The nanobody covers a surface of a DUF6265 domain-containing protein from Croceibacter that is built from β-strands and adjoining loops, with aliphatic and aromatic side chains lying among lysines and acidic residues.

Target sequence: MEGEWKVSDKEVYETWKPSDANILIGEAYTVKENGSKKIAERLAIRKVKKDIVYSAMVPNQNAGKAIDFVLNQIDENTYSFENPNHDFPKKIIYKKVSDSELFVVVQGKDVTEAFNYTLLKQTN

Starting nanobody: QVQLQESGGGLVQAGGSLRLSCTTSGFTDDFGSMSWFRQAPGEEREFVGAIYLAIGRTDYADSVKGRFTISRDNAKNTFYLQMNSLKTEDTAVYYCAKSEHWLVGFSESSVDYWGQGTQVTVSS

A model of the two together, with the target as the first chain:
């Protein structure tokens, strides 16, 4: 998942970088028309005991504390980060389509409360 | 270019109701969120509620849950904030806002476009 990823047809991005052993740090951001970057959220994927945990900061909830989603790997290309106690989302699913393409599903209580998008790896 | 125009503010008695409108132009996608914020004199701008554009889910600050409702009329490119059971502490300038990334939208730092604001005054 390392690298710079762009939502297909939008100036909306996720970047992921290694930090320490077992930690991947991410940023969600947008790029304005003048080329400047606006950071929307901070993200992390880290190993906590036996689990792999996706963390996203939601400032309006939990007094700015992160919301954690625990990895449930469906198959070798499908990574479902789940928190059934969260209202929305309950799952954030990354499916590896190729080395340069991820398909993302964000889901609430069921498929009727879900949307998806494609992330394309950027080459600089 | 994204433009947001609030209307419908005014003076209302405590216990009364008021509906704010946010007319939008310059975007048609269903990615991200539309939200309402408010700012009372001498206070920081605070989150009121949001609607996720892709799925129509709404979330609200605890202080307004059960009293305020966000809805959408795509035919008129308009979002509404229906405010019922108004209290004097609801007095503020109300802003509509657009966030381009779905992951945030509840924090003013994640907002990409703001409206000009409309005054709501609740008298006792």
């Amino acid at each position: 998942m390392e690298g710079e990823w762009k939502v297909s047809d939008k100036e909306v991005y996720e970047t992921w970088k290694p930090s320490d052993a077992n930690i991947l740090i991410g940023e969600a951001y947008t790029v304005k028309e003048n080329g400047s970057k606006k950071i929307a959220e901070r993200l992390a994927i880290r190993k906590v005991k036996k689990d792999i945990v996706y963390s996203a900061m939601v400032p309006n909830q939990n007094a700015g504390k992160a919301i954690d989603f625990v990895l449930n790997q469906i198959d070798e290309n499908t990574y479902s980060f789940e928190n059934p106690n969260h209202d929305f989302p309950k799952k954030i699913i990354y499916k590896k389509v190729s080395d340069s393409e991820l398909f993302v599903v964000v889901q609430g209580k069921d498929v009727t409360e879900a949307f998806n998008y494609t992330l394309l790896k950027q080459t600089n | 270019q994204v433009q947001l125009q609030e209307s419908g503010g005014g003076l209302v008695q405590a216990g009364g109701s008021l509906r704010l409108s946010c007319t939008t132009s310059g975007f048609t996608d269903d990615f991200g969120s539309m939200s309402w914020f408010r700012q009372a004199p001498g206070e920081e701008r605070e989150f009121v509620g949001a609607i996720y554009l892709a799925i129509g889910r709404t979330d609200y600050a605890d202080s307004v849950k059960g009293r305020f409702t966000i809805s959408r009329d795509n035919a008129k490119n308009t979002f509404y904030l229906q405010m019922n059971s108004l209290k004097t502490e609801d007095t503020a300038v109300y802003y509509c806002a657009k966030s381009e990334h779905w992951l945030v939208g509840f924090s003013e730092s994640s907002v990409d476009y703001w409206g000009q604001g409309t005054q709501v005054t609740v008298s006792s």

All structures and binding outcomes here come from computation, not experiment. Residues are numbered sequentially along each chain, without an antibody scheme. Substitutions are always in the binder, and each design is built from and compared with the reference, the best design so far.

Applied to the starting nanobody, Val104→Thr + Gly105→Arg is predicted to favor binding strongly, and becomes the reference. Where valine only grazes the target, Thr104 hydrogen-bonds to target Glu41 and, through its backbone, His86, and lies against Ala56, Phe69 and Pro89. Arg105 reaches target Val58, Ile67 and the Lys65 backbone from a previously idle position. Fuller engagement of CDR3 probably explains the gain, though neither substitution is tested alone.

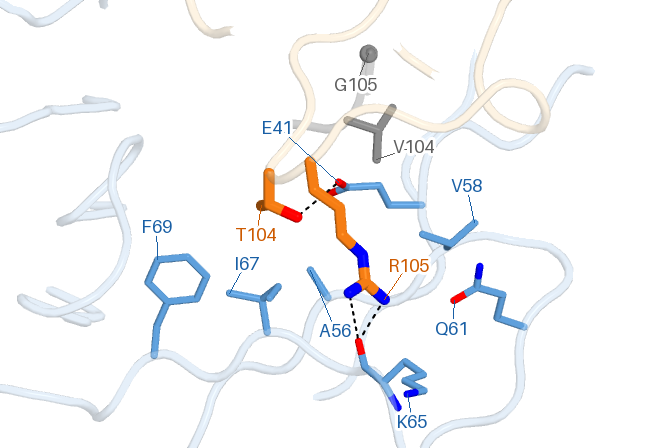
Val104→Thr + Gly105→Arg near target Glu41, Val58 and Ile67, with the old binder laid onto the new pose (old side chains gray, new orange, target blue). In every panel, a dashed line is a polar contact in that particular model; the description keeps to bonds found in a majority of the models.

Ile55→Tyr + Asp112→Gly, compared with the reference, produces much looser predicted binding. The variant cannot be placed reliably. In the reference, Ile55 fits against target Phe88 and Phe115, and Asp112 hydrogen-bonds to target Thr30; tyrosine may be too bulky, and glycine has no side chain to offer.

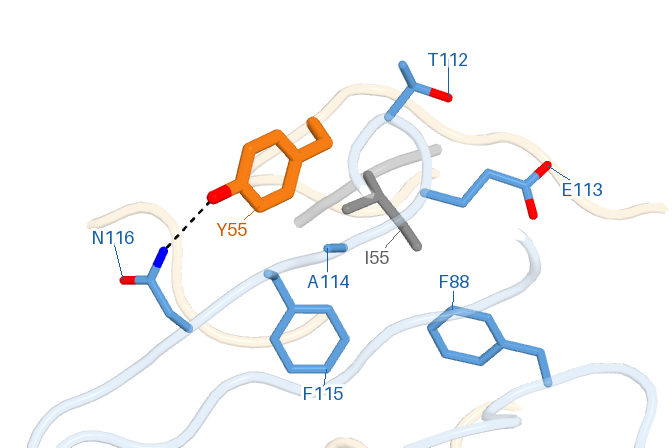
Ile55→Tyr beside target Phe88, Glu113 and Phe115.

Modelled binding after Tyr52→Arg + His101→Tyr + Trp102→Pro + Ser110→Gln improves, and all four are carried into the reference. Arg52 stays against target Phe88, Tyr101 trades target Val12 for Glu41, and Gln110 adds target Val58. Pro102 keeps target Phe115 and Tyr117 but gives up tryptophan's other contacts. Binder Gln1 now meets target Glu33, and binder Asp29 forms a salt bridge with target Lys10. The credit cannot be divided among the four.

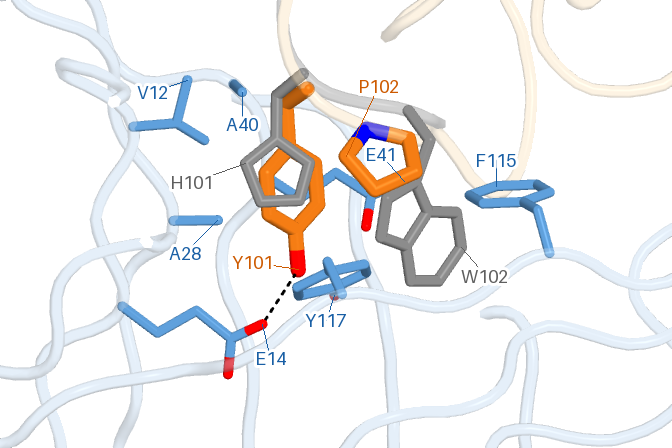
His101→Tyr + Trp102→Pro with target Ala28, Glu41, Phe115 and Tyr117.

After Pro102→Trp + Ser107→Phe, the predicted affinity is lower. Tryptophan regains target Pro89, Ile92, Val106 and a hydrogen bond to Tyr117, while Phe107 rests on target Val58. Losses elsewhere, including the salt bridge to target Lys10, may outweigh this added packing.

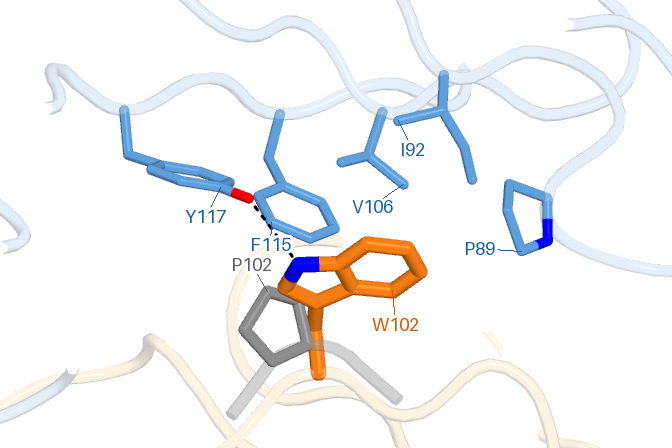
Pro102→Trp among target Pro89, Ile92, Val106 and Tyr117.

Applied to the reference, Thr104→Tyr + Arg105→His + Ser107→Arg + Asp112→Tyr is expected to disfavor binding strongly. Position 104 has no stable contact in either the current reference or the variant. The shorter His105 leaves target Lys65 and Ile67 for Glu41, and Tyr112 loses target Thr30. New contacts, including Arg107 against target Val58, apparently fail to compensate.

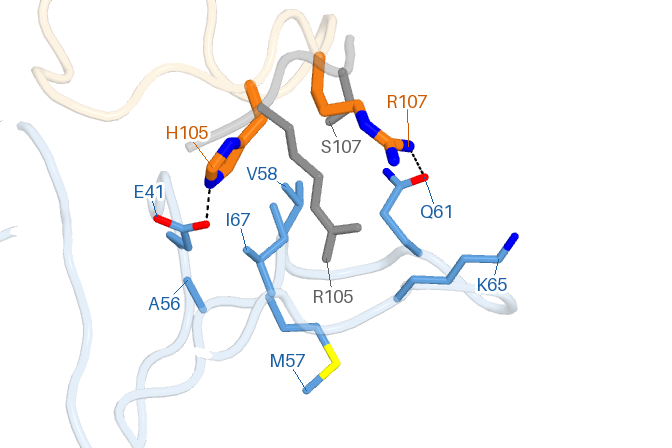
Arg105→His + Ser107→Arg near target Glu41, Val58 and Lys65.

Pro102→Met + Ser109→Phe produces much looser computed binding than the reference. Met102 retains target Phe115 and Tyr117, and Phe109 adds target Asn60. Binder Gln1 leaves target Glu33, but the contacts do little to explain so large a decline.

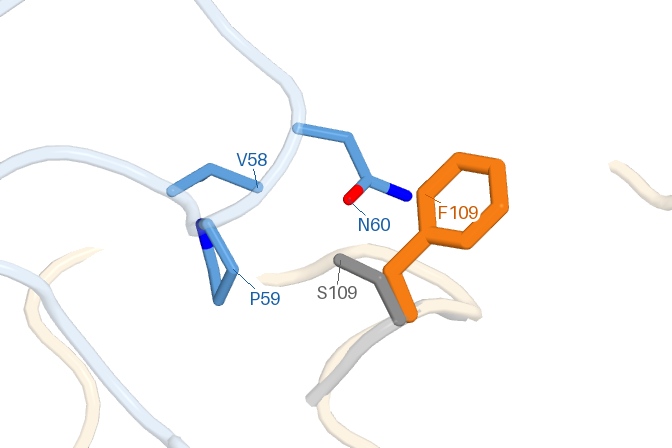
Ser109→Phe beside target Val58, Pro59 and Asn60.

Predicted binding after Leu103→His + Ser109→Gly + Val111→Leu + Tyr113→Phe deteriorates sharply. His103 settles against target Ala40, and the backbone hydrogen bond to target Lys38 shifts from binder position 109 to 111. Binder Pro102 loses target Tyr117 and binder Gln1 loses target Glu33, suggesting a less favorable seating of the nanobody.

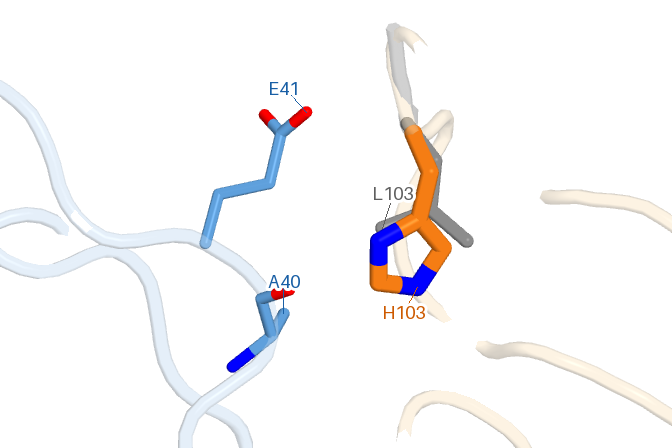
Leu103→His next to target Ala40 and Glu41.

After Phe31→Met + Arg57→Leu + Tyr101→Ile + Asp112→Asn, the expected affinity is far lower. No dependable model of the complex emerges. Plausible causes include removal of the Phe31 ring from target Val7, Lys10 and Tyr117, and of the Arg57 charge that pairs with target Glu113.

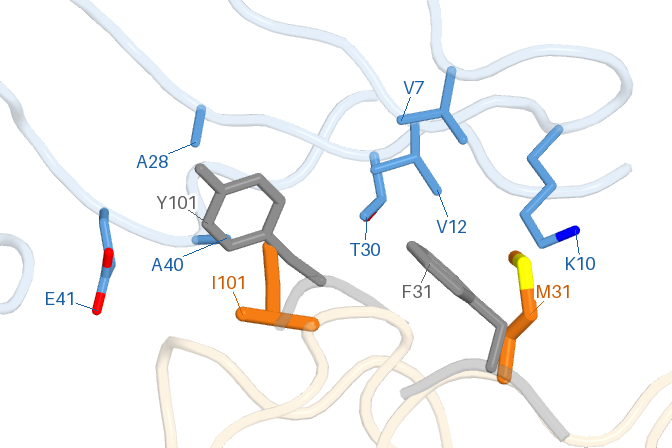
Tyr101→Ile + Phe31→Met near target Val7, Lys10 and Ala40, with the variant laid onto the earlier design's pose.

Introduced into the reference, Phe31→Ile + Arg57→Glu + Tyr101→Ser + Ser109→Asp heavily disfavors modelled binding. The binder's placement is uncertain, so its new contacts are unknown. Two aromatic rings are removed, and Glu57 would face target Glu113 with a like charge in place of a salt bridge.

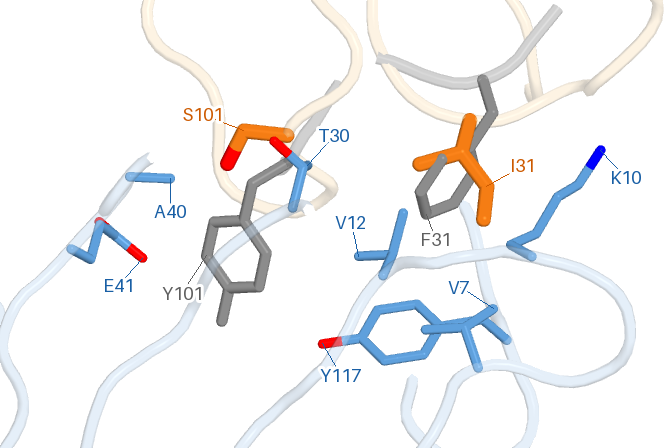
Tyr101→Ser + Phe31→Ile with target Val7, Lys10, Ala40 and Tyr117.

Ile55→Gln + Tyr101→Phe + Thr104→Gln + Ser109→Tyr, set against the reference, produces much looser predicted binding. Phe101 preserves tyrosine's contacts, position 104 stays disengaged, and Tyr109 adds target Asn60. The visible loss is at Gln55, which gives up target Phe88 and Ala114; a polar amide may suit this largely hydrophobic patch poorly.

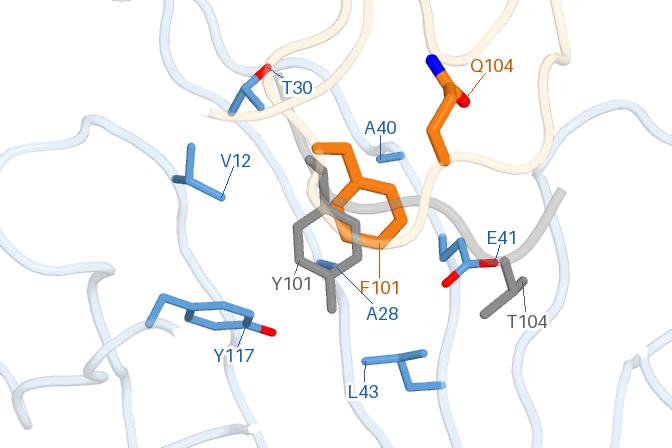
Tyr101→Phe + Thr104→Gln near target Ala28, Ala40 and Glu41.

Computed binding after Phe31→Asp + Arg52→Met deteriorates greatly. The complex has no convincing arrangement. Aspartate would put a charge where phenylalanine covers target Val7 and Tyr117, which is probably costly, although methionine may also disturb the contact with target Phe88.

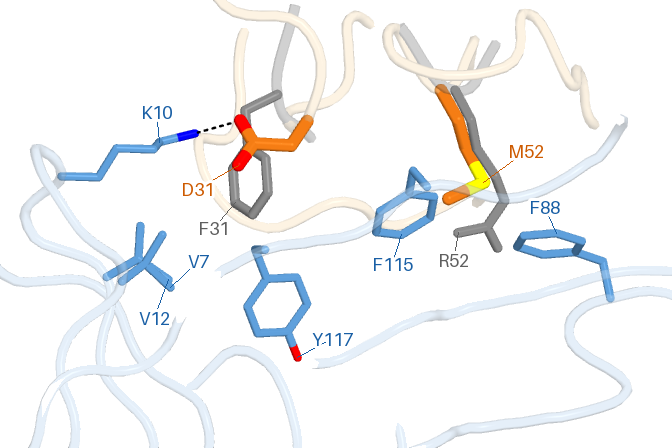
Phe31→Asp + Arg52→Met with target Val7, Lys10, Phe88 and Tyr117.

After Tyr101→Val + Ser107→Leu, the modelled affinity is lower. Val101 keeps target Ala40 and gains Tyr29 but loses Ala28 and Glu41, while binder Gln1 leaves target Glu33. Leu107 leans on target Val58, as phenylalanine and arginine do here, so extra bulk at this position seems to bring little benefit.

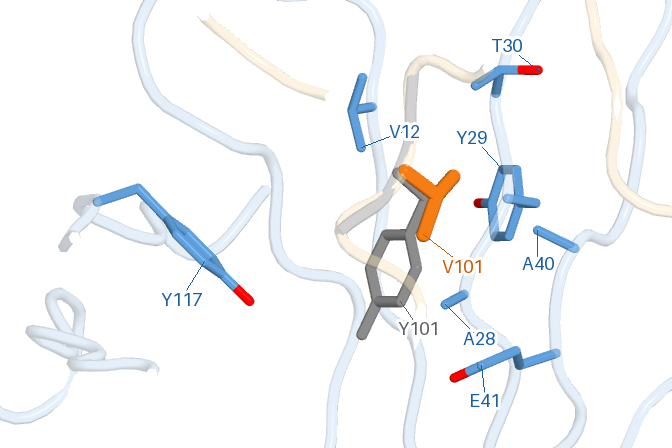
Tyr101→Val among target Ala28, Tyr29, Ala40 and Glu41.

Applied to the reference, Thr104→Val + Gln110→Asn is predicted to be binding-neutral, and is not carried forward. Val104 makes backbone hydrogen bonds to target Glu41 and His86 and nestles against Ala56, Ile67, Phe69 and Pro89. Asn110 keeps the bond to the target Ala40 backbone and exchanges Val58 for Pro59. The threonine hydroxyl thus appears dispensable in this setting.

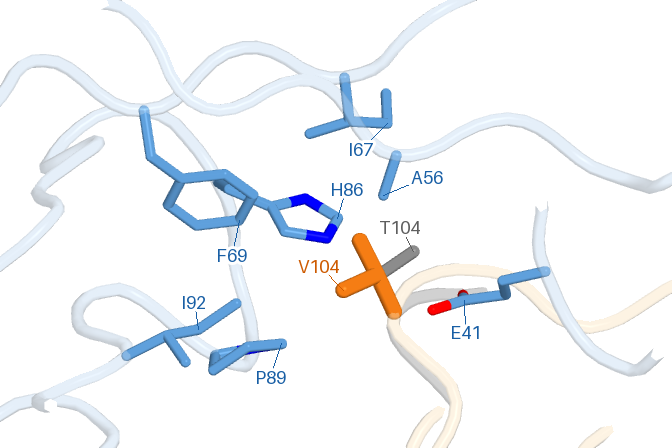
Thr104→Val among target Glu41, Ala56, Phe69 and Pro89.

Phe31→Leu + Arg105→Tyr, compared with the reference, is expected to produce far looser binding. Leu31 loses target Val7 and Tyr117 while gaining Phe115. Tyr105 spreads across target Glu41, Val58, Ile67, His86 and Pro89 but lacks arginine's hydrogen bond to the Lys65 backbone. Either loss could matter more than the broader packing.

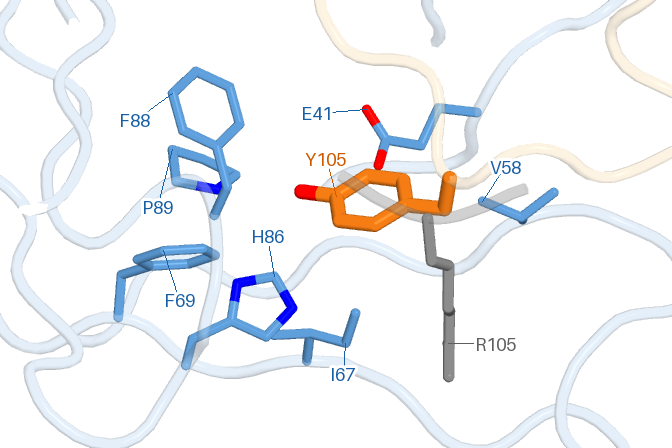
Arg105→Tyr with target Glu41, Val58, Ile67 and His86.

Predicted binding after Tyr101→Ser + Ser109→Tyr remains comparable, and the reference is kept. Ser101 only brushes the surface where tyrosine meets target Ala28, Ala40 and Glu41. Tyr109 retains the backbone bond to target Lys38, contacts Val58 and hydrogen-bonds to Asn60. A gain may offset a loss, or the ring at 101 may contribute little.

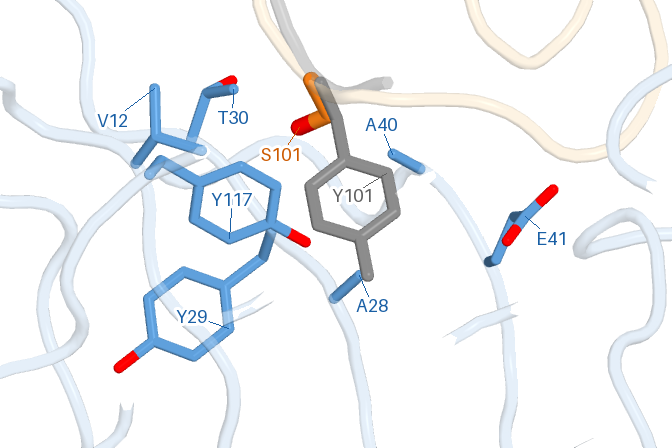
Tyr101→Ser near target Val12, Tyr29, Thr30 and Ala40.

After Ala54→Ser + Tyr101→His + Thr104→Val + Gln110→Ser, the computed affinity is much lower. Ser54 nearly loses target Phe115, His101 trades target Glu41 for Val12, and Ser110 no longer reaches target Val58. Val104 packs much as it does in the earlier neutral design, which points tentatively to the other three substitutions.

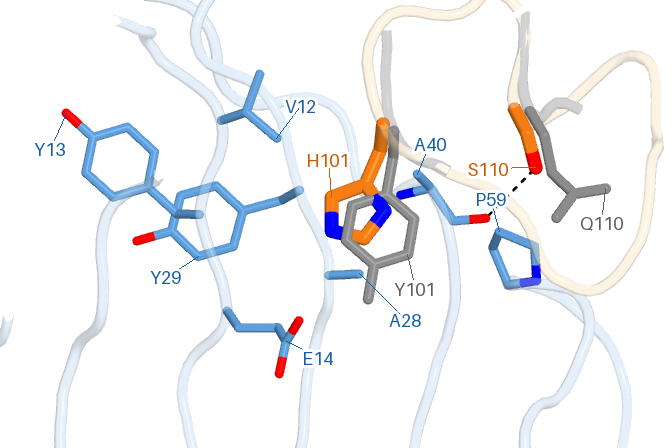
Tyr101→His + Gln110→Ser with target Val12, Ala28, Ala40 and Pro59.

Made in the reference, Asp29→Ile + Tyr101→Glu + Ser109→Lys + Gln110→Met strongly disfavors predicted binding. No trustworthy binding geometry is found. Ile29 cannot form the salt bridge to target Lys10, and like charges may repel where Glu101 would approach target Glu41 and Lys109 would approach target Lys38.

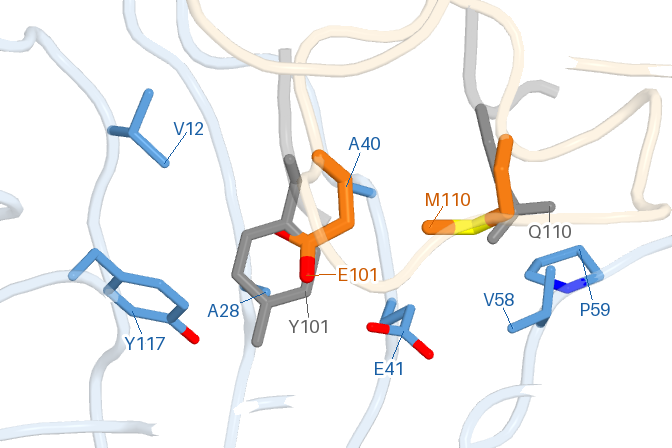
Tyr101→Glu + Gln110→Met near target Ala40, Glu41 and Val58.

Arg52→Lys + Arg57→Tyr produces much looser modelled binding than the reference. Both new side chains still touch target Phe88, but Tyr57 lies against target Glu113 without a salt bridge. The missing charge pair is a likely cause, though an effect of Lys52 cannot be excluded.

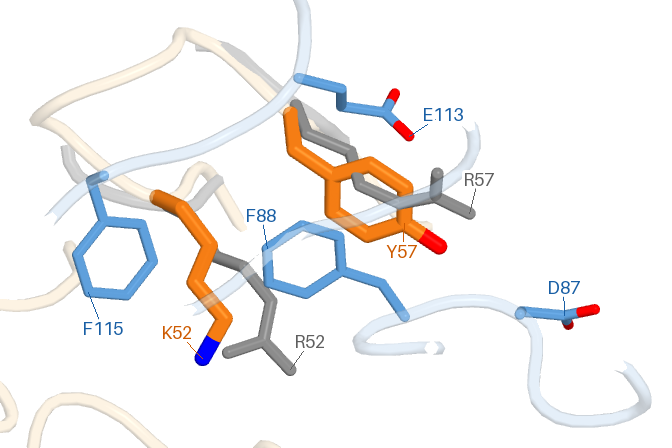
Arg57→Tyr + Arg52→Lys beside target Asp87, Phe88 and Glu113.

The best design overall is the third, which carries Tyr52→Arg + His101→Tyr + Trp102→Pro + Val104→Thr + Gly105→Arg + Ser110→Gln. It is predicted to bind far better than the starting nanobody, and its interface is modelled with moderate confidence.

Final sequence: QVQLQESGGGLVQAGGSLRLSCTTSGFTDDFGSMSWFRQAPGEEREFVGAIRLAIGRTDYADSVKGRFTISRDNAKNTFYLQMNSLKTEDTAVYYCAKSEYPLTRFSESQVDYWGQGTQVTVSS

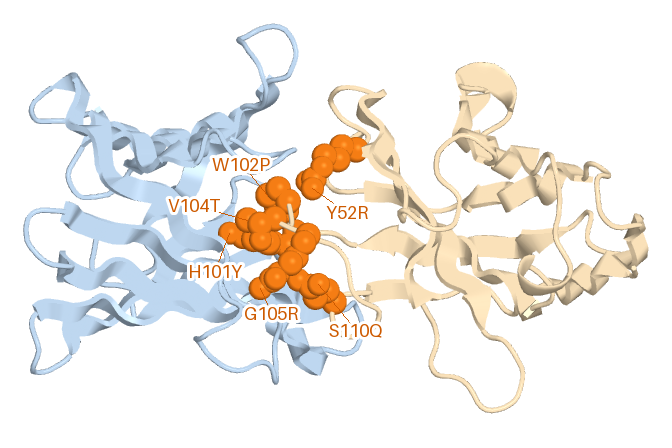
The whole final complex, with the target pale blue, the binder pale orange and the side chains that differ from the start as orange spheres.

The predictions favor a binder that engages this target with all three CDRs. In CDR1 and CDR2, that means an aromatic Phe31 against target Val7 and Tyr117, a hydrophobic Ile55 against target Phe88 and Phe115, and a positive Arg57 paired with target Glu113. In CDR3, it means a long Arg105 reaching the target Lys65 backbone, Asp112 hydrogen-bonding to target Thr30, a compact Pro102, and an amide at 110 beside target Ala40. Position 104 accepts threonine or valine, and serine at 101 is tolerated alongside tyrosine at 109. Because the substitutions always come in groups, each preference is an inference.

The predictions disfavor designs that remove the ring at 31 or the positive charge at 57 or 105, bring like charges together, or enlarge positions 102 and 107. Added packing alone is a poor guide, since several designs gain contacts at the substituted positions and are still predicted to bind less well.